The target is a phage gp6-like head-tail connector protein from Bacillales: MKPEEVPVEMLEDFKARMRIFHKTEDKNLRRLLSSSYAAVQSTCGKFDIKNNIEGEELVFERARYAYYDSVEFFEPNFVRRLHAFGMSLVVLEDETV

The starting antibody Fv, numbered sequentially along each chain, is: VH: QVQLVQSGAEVKKPGSSVKVSCKASGGTISDRIISWVRQAPGQGLEWMGWILLILDLKNYAQKFQGRVIITADESSNTAYMELNSLKSEDTAVYYCAKPLLFNVDEEDENEDRETEIWGQGTMVTVSS VL: DIVLTQTPLSLPVSLGDQASISCRSSQSLVADDGITYLHWYLQKPGQSPKLLIYKVSNRYSGVPDRFSGSGSGTDFTLKISRVEAEDLGVYFCSQRGQGLILTFGAGTKLELK

This is the structural model for those sequences.
């Protein structure tokens, strides 16, 4: 997903989490969300952000860490959640109804 | 613009502790990296550690591990650096600083993220 | 464990001279993101350090264009094209490493002959 392809509702949800109420950083925030989505997918597997609450939470937390120049601390602090989410994507792929 | 005002000079005996305060105005302390740097008389700058309260992150220089405690209090908008088991070589000016955020995009119009601010410094003298 | 070595430690000048200060790192300062987090500060007597140059060559806000930074990898230089009285003081290079760990050079005192 390119920064310009970040949905407006995703950006607005992230801004609400960050308590950012202006538009002056929107280009940078889209970039952080885009790169974070790519990074979480690289670690956990591909997923659709609209249908994965935990995936979106992980993307938002990574983007929040990057916003505060702290992205190198994200994976160590979230290793269990990243692993659990990655495993949940494998289980969903294997389900047959 | 954020300003950082530090507590006054202190004279301490060896073996005691000191706690230097760094109060922010013009912005909140909790969502900013606050770094602590000291400078002995006639000497260079020595990094001690930093805190980022909003993410519950901190890091200390290896030299100070076990002796330094860096904290921040959101309600008073103040960061603190506590140095324990003081020795005469701990005599120095202690600075707090809000560093420039290194991933700042030049097209980003957030002036706070593009600004580096230093406190005025706090002289701590350790003598018998 | 990065060491920054500044040369010279003392640099006597006359006003109007060009000044050049070197900072050498014990290892490459290019981070995993391809950015070099090498900065320059000026500290005047009785004052806190002031940022001059960030990320090798970018002048901080309000810094005159007579200050320039250059270099790559392990070798970095701060130049002052025409030294003025307000430029006198101690210059430090610094770097930011993994874990946001900071390292400073020992300083270079720019002083009148």
């Amino acid at each position: 997903m390119k920064p310009e392809e970040v949905p407006v509702e995703m950006l607005e949800d992230f801004k609400a989490r960050m308590r950012i109420f202006h538009k002056t950083e929107d280009k940078n925030l889209r970039r952080l969300l885009s790169s974070s989505y790519a990074a979480v997918q690289s670690t956990c597997g591909k997923f659709d952000i609209k249908n994965n609450i935990e995936g979106e939470e992980l993307v938002f937390e990574r983007a929040r860490y990057a916003y505060y120049d702290s992205v190198e601390f994200f994976e160590p602090n979230f290793v269990r959640r990243l692993h659990a989410f990655g495993m949940s994507l494998v289980v969903l792929e294997d389900e047959t109804v | 613009q954020v300003q950082l005002v530090q507590s006054g000079a202190e004279v301490k005996k060896p073996g005691s502790s000191v706690k230097v305060s760094c109060k922010a105005s013009g912005g909140t302390i909790s969502d900013r990296i606050i770094s602590w740097v000291r400078q002995a008389p006639g000497q260079g700058l020595e990094w001690m550690g930093w805190i980022l309260l909003i993410l519950d992150l901190k890091n200390y220089a290896q030299k100070f591990q076990g002796r330094v405690i860096i904290t921040a209090d959101e309600s008073s908008n103040t960061a603190y650096m506590e140095l324990n088991s003081l020795k005469s070589e701990d005599t120095a000016v202690y600075y707090c600083a809000k560093p420039l955020l290194f991933n700042v995009d030049e097209e980003d119009e957030n002036e706070d993220r593009e600004t580096e601010i230093w406190g005025q410094g706090t002289m701590v003298t350790v003598s018998s | 464990d990065i060491v920054l070595t500044q040369t010279p430690l003392s640099l006597p000048v006359s006003l109007g001279d060009q000044a050049s200060i070197s900072c050498r790192s014990s290892q490459s300062l290019v981070a995993d993101d391809g950015i070099t987090y090498l900065h320059w500060y000026l500290q005047k007597p009785g004052q806190s350090p002031k940022l001059l140059i960030y990320k090798v060559s970018n002048r901080y806000s309000g810094v005159p264009d007579r200050f320039s930074g250059s270099g790559s990898g392990t070798d970095f230089t701060l130049k002052i094209s025409r030294v003025e009285a307000e430029d006198l003081g101690v210059y430090f290079c610094s770097q930011r490493g993994q874990g946001l760990i900071l390292t400073f050079g020992a300083g270079t005192k720019l002083e009148l002959k």

All structures and binding effects here are computed and have yet to be confirmed by experiment.

Would you keep a variant with heavy-chain L to W at position 55, D to K at 108, E to T at 109 and R to L at 113? Drop it; predicted binding suffers badly. In the start, still the running best, heavy-chain L55 rests against target R64, Y65 and Y68, while heavy-chain R113 forms a salt bridge with target E25 and a hydrogen bond to the target's Y67 backbone. Leucine can make neither bond, but the variant has no reliable placement to confirm a cause.

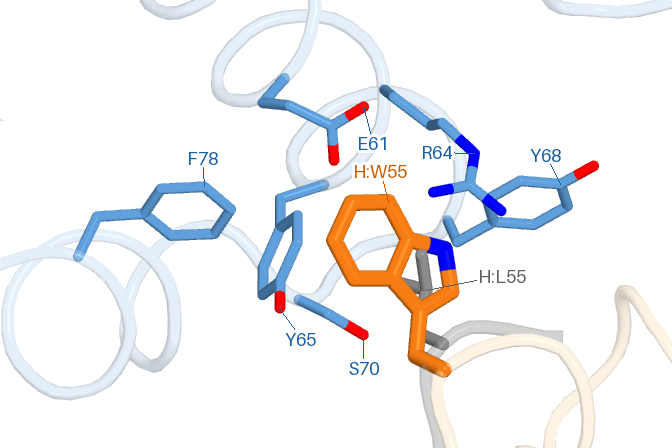
Heavy-chain L to W at position 55, laid onto the earlier pose near target R64, Y65 and Y68, with the old side chain gray, the new orange and the target blue. Dashes in these pictures mark polar contacts in a single prediction; the text follows the consensus of the predictions, so the two can differ.

With heavy-chain L to F at position 55 and N to G at 103, plus light-chain G to L at 99 and L to M at 100, does the binder become less sticky? Yes, it is predicted to. Heavy-chain F55 keeps leucine's partners, and light-chain L99 adds contact with target F73. However, heavy-chain G103 loses the hydrogen bond to the target's A66 backbone, and heavy-chain L52 leaves target Y68. Those losses may outweigh the gain.

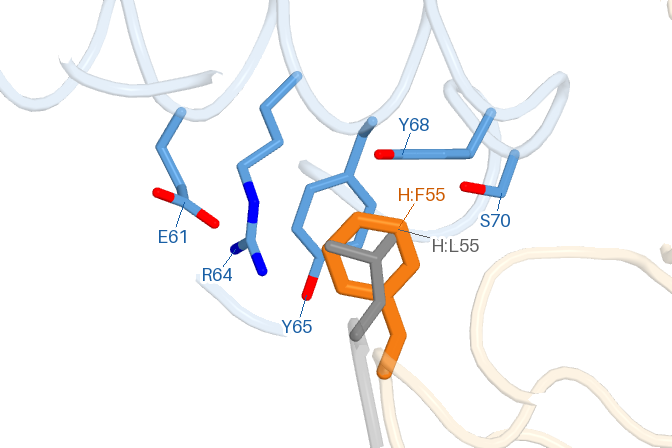
Heavy-chain L to F at position 55, near target R64, Y65 and Y68.

Heavy-chain L to I at position 57, L to S at 101 and R to Y at 113, with light-chain G to P at 99: good idea or bad? Bad idea; computed binding drops. The new arrangement is uncertain. Light-chain G99 bonds to target E72 through its backbone, which proline could disrupt, and tyrosine at heavy-chain 113 lacks the charge to pair with target E25.

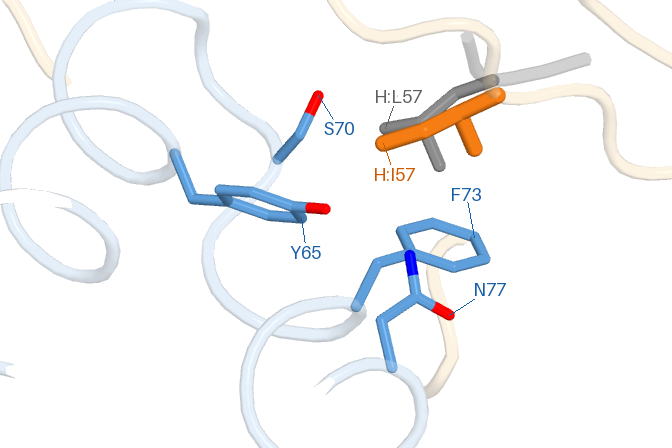
Heavy-chain L to I at position 57, near target Y65 and F73.

Would you keep heavy-chain L to H at position 101 and D to R at 108? Either way; predicted binding hardly shifts. Histidine bonds to the target's Y67 backbone and leans on target Y68, both of which leucine only brushed. Arginine turns a like-charge encounter with target E25 into a salt bridge. The contacts don't explain why this brings no gain, and the start remains the running best.

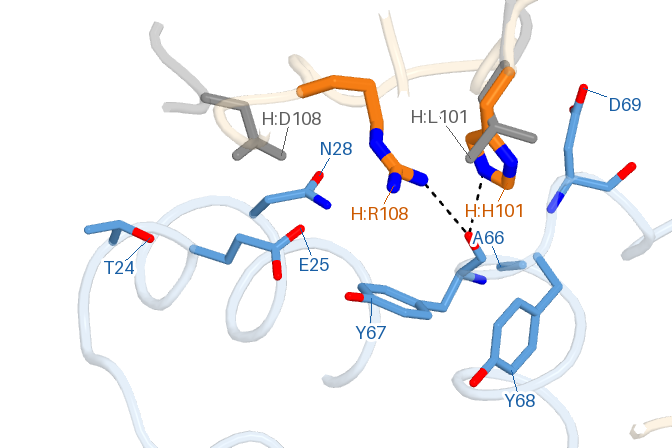
Heavy-chain L to H at position 101 and D to R at 108, near target E25, Y67 and Y68.

Do heavy-chain W to F at position 50 and light-chain R to L at 96 make the binder less sticky? No, it is modelled as about equally sticky. The smaller ring still meets target F73. The light chain loses its salt bridge to target D69, perhaps offset by new bonds from heavy-chain N103 to target N28 and R31. Neither change is carried forward.

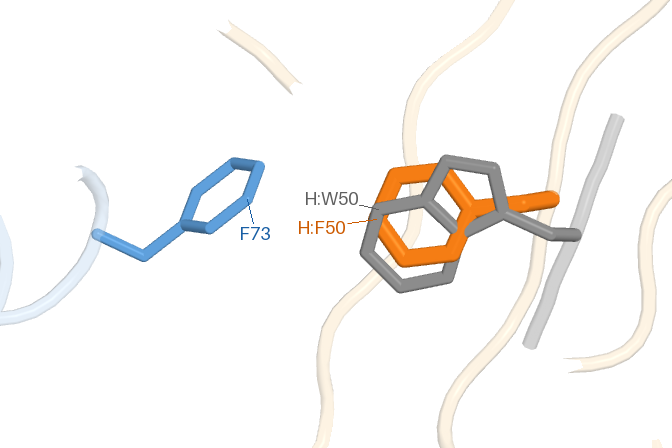
Heavy-chain W to F at position 50, beside target F73.

Are heavy-chain L to W at position 52, I to M at 54, E to Y at 109 and R to Y at 113 a good idea? No; expected binding drops sharply, and no dependable complex emerges. Heavy-chain L52 and I54 both lie against target Y68, where different shapes may fit poorly, and the charge facing target E25 from heavy-chain 113 is removed.

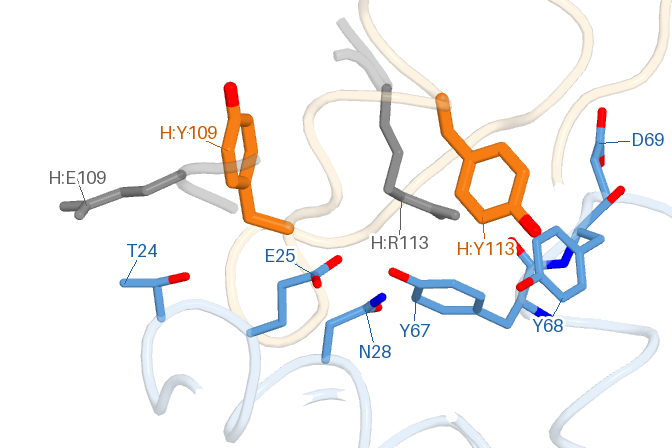
Heavy-chain E to Y at position 109 and R to Y at 113, laid onto the earlier pose near target T24, E25 and Y67.

Keep or drop heavy-chain E to A at position 107 and R to Y at 113? Drop them; predicted binding suffers. Alanine gives up the salt bridge to target K27. Tyrosine hydrogen-bonds to target Y67 but gives up the bridge to target E25. This suggests that charge pairing matters on this patch, though the two losses cannot be separated.

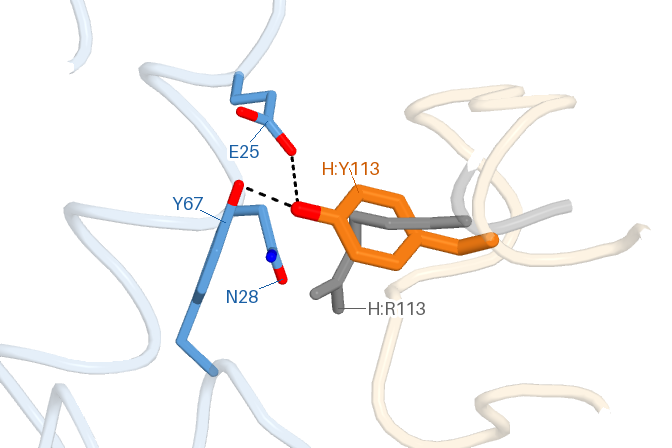
Heavy-chain R to Y at position 113, near target E25 and Y67.

With heavy-chain D to E at position 31 and L to N at 101, does the binder become less sticky? No, it is predicted to become stickier. Heavy-chain E31 eases away from target Y68, but heavy-chain N101 bonds to the target's Y67 backbone and nestles against target D69. Heavy-chain N103 also gains a backbone bond to target N28. A compact amide plausibly suits this polar spot, although histidine made a bond to the same backbone without benefit. Both changes enter the running best.

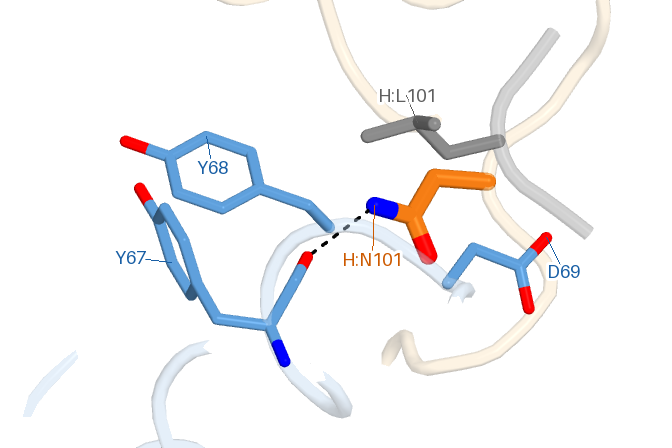
Heavy-chain L to N at position 101, near target Y67, Y68 and D69.

Heavy-chain I to W at position 54 and R to M at 113: good or bad for binding? Bad; computed binding falls steeply, leaving the pose unresolved. Tryptophan might crowd the place where isoleucine sits against target Y68 and bonds through its backbone to target R64. Methionine cannot replace arginine's polar contacts.

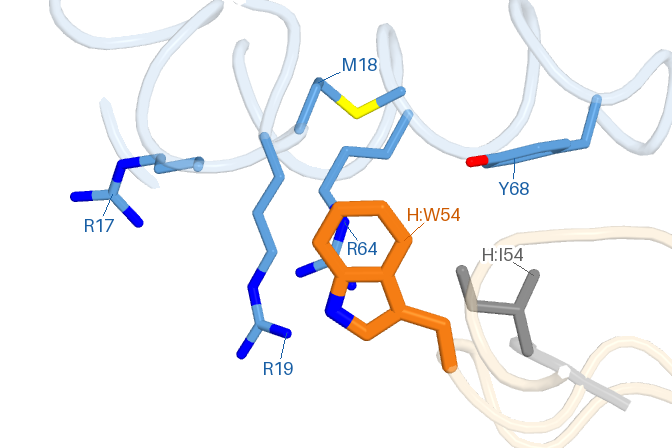
Heavy-chain I to W at position 54, near target R64 and Y68.

Would you keep heavy-chain E to K at position 31 and light-chain G to R at 99? Drop them; predicted binding suffers greatly. Lysine, like glutamate, only grazes target Y68, while arginine keeps the backbone bond to target E72 and reaches target F73. Elsewhere, heavy-chain F102 loses its bond to target D69 and heavy-chain N110 lets go of target E25, so the changes may unsettle the whole fit.

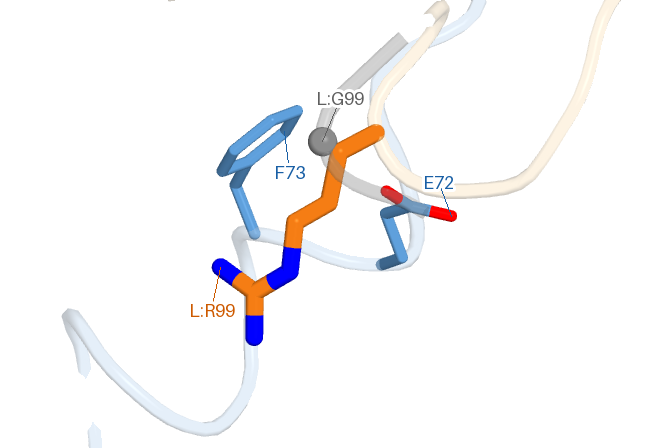
Light-chain G to R at position 99, near target E72 and F73.

Is the binder less sticky with heavy-chain E to D at position 31, L to M at 57 and R to W at 113, plus light-chain L to F at 100? Yes, far less, by prediction. Both replaced leucines touch target F73, and tryptophan cannot form a salt bridge with target E25. Without a trustworthy structure, the cause stays open.

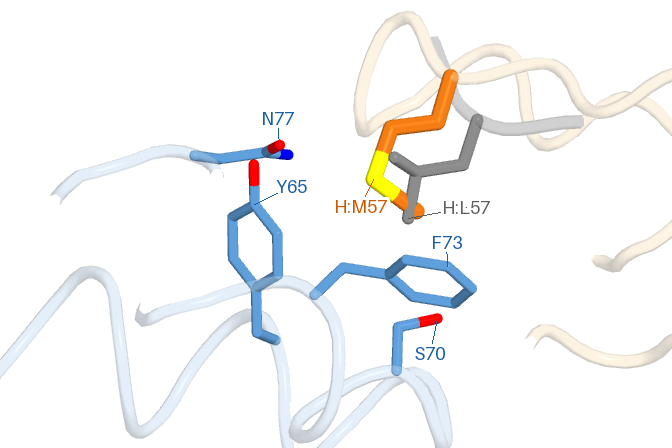
Heavy-chain L to M at position 57, near target Y65 and F73.

Heavy-chain L to Y at position 57 and light-chain R to L at 96: good idea or bad? Bad idea; modelled binding plunges, and the binder's placement becomes unclear. Losing the light-chain bridge to target D69 was tolerated earlier, so suspicion falls on bulky tyrosine beside target F73, though the accompanying residues differ.

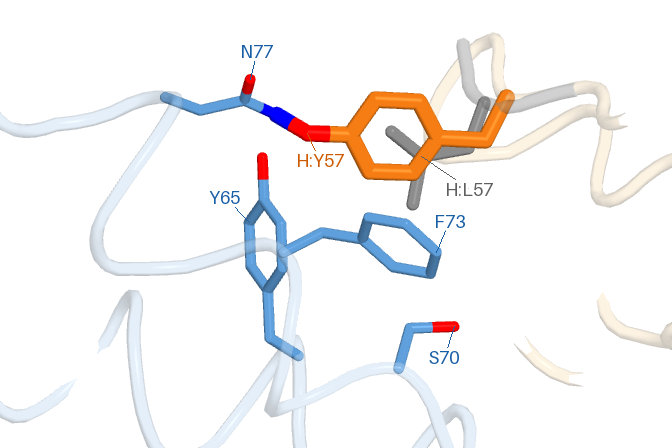
Heavy-chain L to Y at position 57, near target Y65 and F73.

Would you keep heavy-chain I to V at position 54, N to R at 101, V to T at 104 and E to M at 107? Drop them; predicted binding weakens. Heavy-chain V54 and R101 preserve their predecessors' contacts, but methionine forfeits the salt bridge to target K27. Heavy-chain N103, next to the new threonine, also loses its bonds to target N28 and A66. These missing polar links are likely contributors.

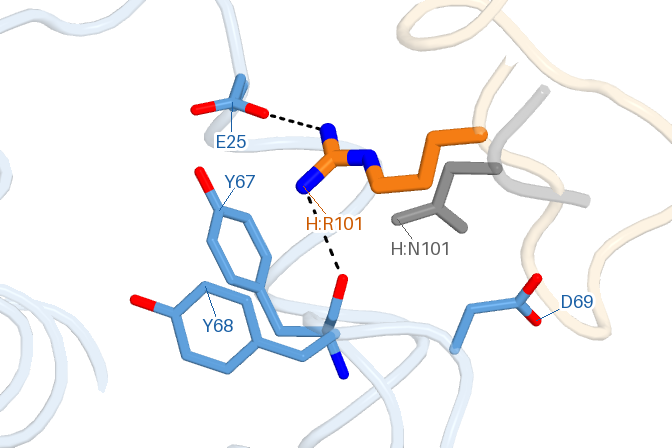
Heavy-chain N to R at position 101, near target Y67 and D69.

Do heavy-chain E to S at position 31, L to M at 55 and R to Y at 113, with light-chain R to K at 96, make the binder less sticky? Yes, much less in the model. Serine settles against target Y68 and methionine keeps leucine's partners, but the salt bridges to target E25 and D69 both vanish. Heavy-chain N101, F102 and N103 each lose a hydrogen bond too, suggesting that their loop has loosened.

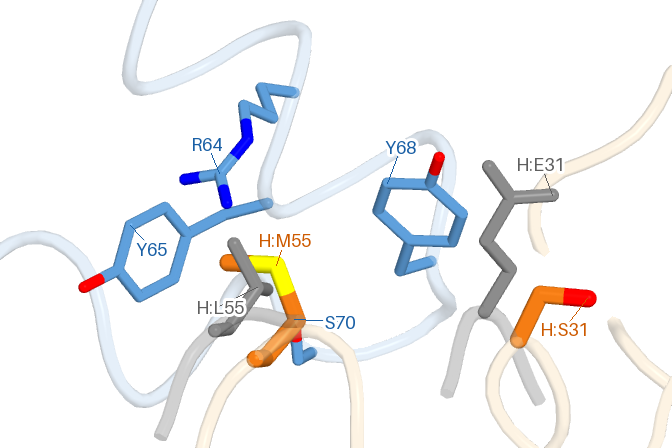
Heavy-chain E to S at position 31 and L to M at 55, near target R64, Y65 and Y68.

Heavy-chain E to D at position 107 and R to K at 113, with light-chain V to L at 30 and Q to E at 98: good idea or bad? Good idea; predicted affinity rises greatly. Aspartate keeps the bridge to target K27 and now lies snugly against it, while lysine preserves arginine's contacts with target E25 and Y67. Heavy-chain N103 gains contacts with target N28, L32 and A66, and heavy-chain D108 no longer faces the like charge of target E25. Shorter side chains of the same charge may seat the loop better. The light-chain pair hardly meets the target, but no single change can be credited. All four join the running best.

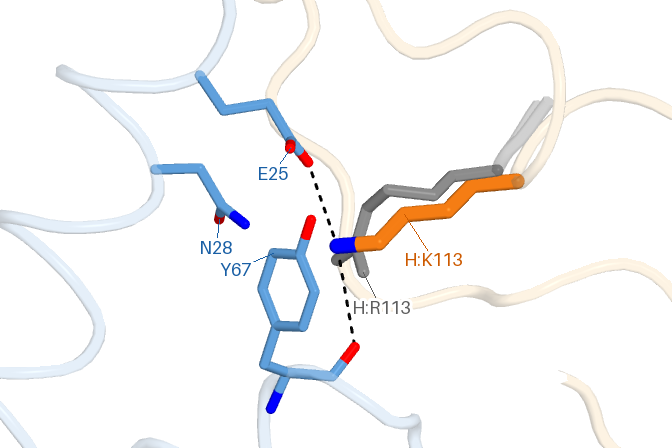
Heavy-chain R to K at position 113, near target E25 and Y67.

Keep or drop heavy-chain L to P at position 53, N to L at 101 and K to R at 113, with light-chain E to L at 98? Drop them; computed binding suffers heavily. Heavy-chain L101 cannot bond to target Y67 as asparagine did, and the restored arginine misses its bridge to target E25. Heavy-chain F102 and N103 lose their bonds to target D69 and N28. Proline makes no steady contact, so any effect it has is probably indirect.

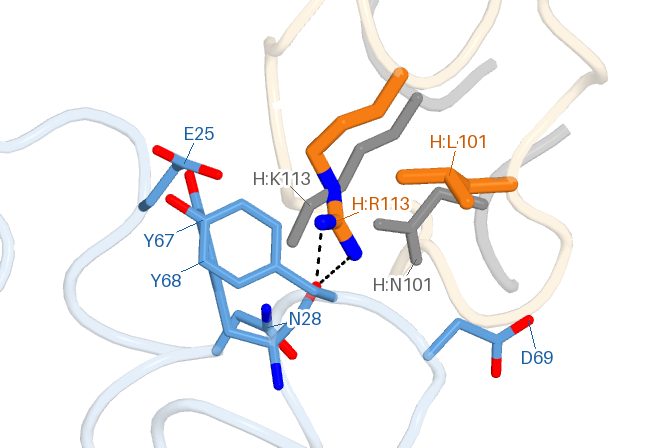
Heavy-chain N to L at position 101 and K to R at 113, near target E25, Y67 and D69.

The overall best, predicted to bind far better than the start, carries heavy-chain E31, N101, D107 and K113 and light-chain L30 and E98: VH: QVQLVQSGAEVKKPGSSVKVSCKASGGTISERIISWVRQAPGQGLEWMGWILLILDLKNYAQKFQGRVIITADESSNTAYMELNSLKSEDTAVYYCAKPLNFNVDEDDENEDKETEIWGQGTMVTVSS VL: DIVLTQTPLSLPVSLGDQASISCRSSQSLLADDGITYLHWYLQKPGQSPKLLIYKVSNRYSGVPDRFSGSGSGTDFTLKISRVEAEDLGVYFCSQRGEGLILTFGAGTKLELK

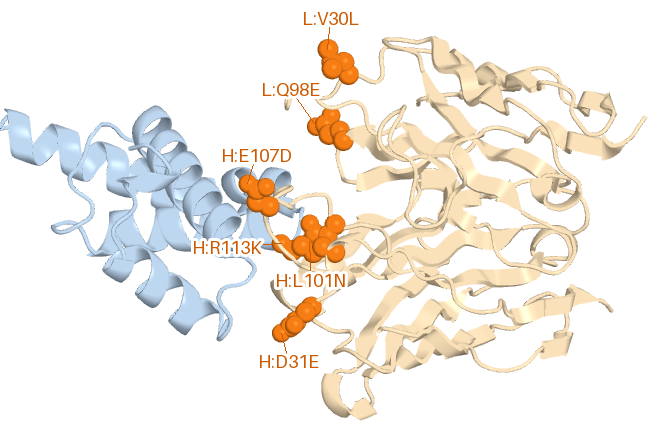
The final complex, with the target pale blue, the binder pale orange and side chains that differ from the start as orange spheres.

The predictions favor charge matching along the third heavy-chain binding loop: lysine at 113 for target E25, and aspartates at 105 and 107 for target K27, with the former also reaching target R31. They favor asparagines at heavy-chain 101 and 103 for bonding to the target's Y67 and A66 backbone and to its N28. Heavy-chain N110 adds a bond to target E25, while heavy-chain F102 and light-chain R96 hold target D69.

Against the target's aromatic residues, they favor hydrophobic side chains: heavy-chain I54 and L55 at target Y68, and heavy-chain W50 and L57 with light-chain L100 at target F73. Light-chain 99 is best left as glycine. Avoid removing the charges at heavy-chain 107 or 113, and be wary of large rings at heavy-chain 52, 54, 55 and 57, remembering that each of these changes was tried only alongside others.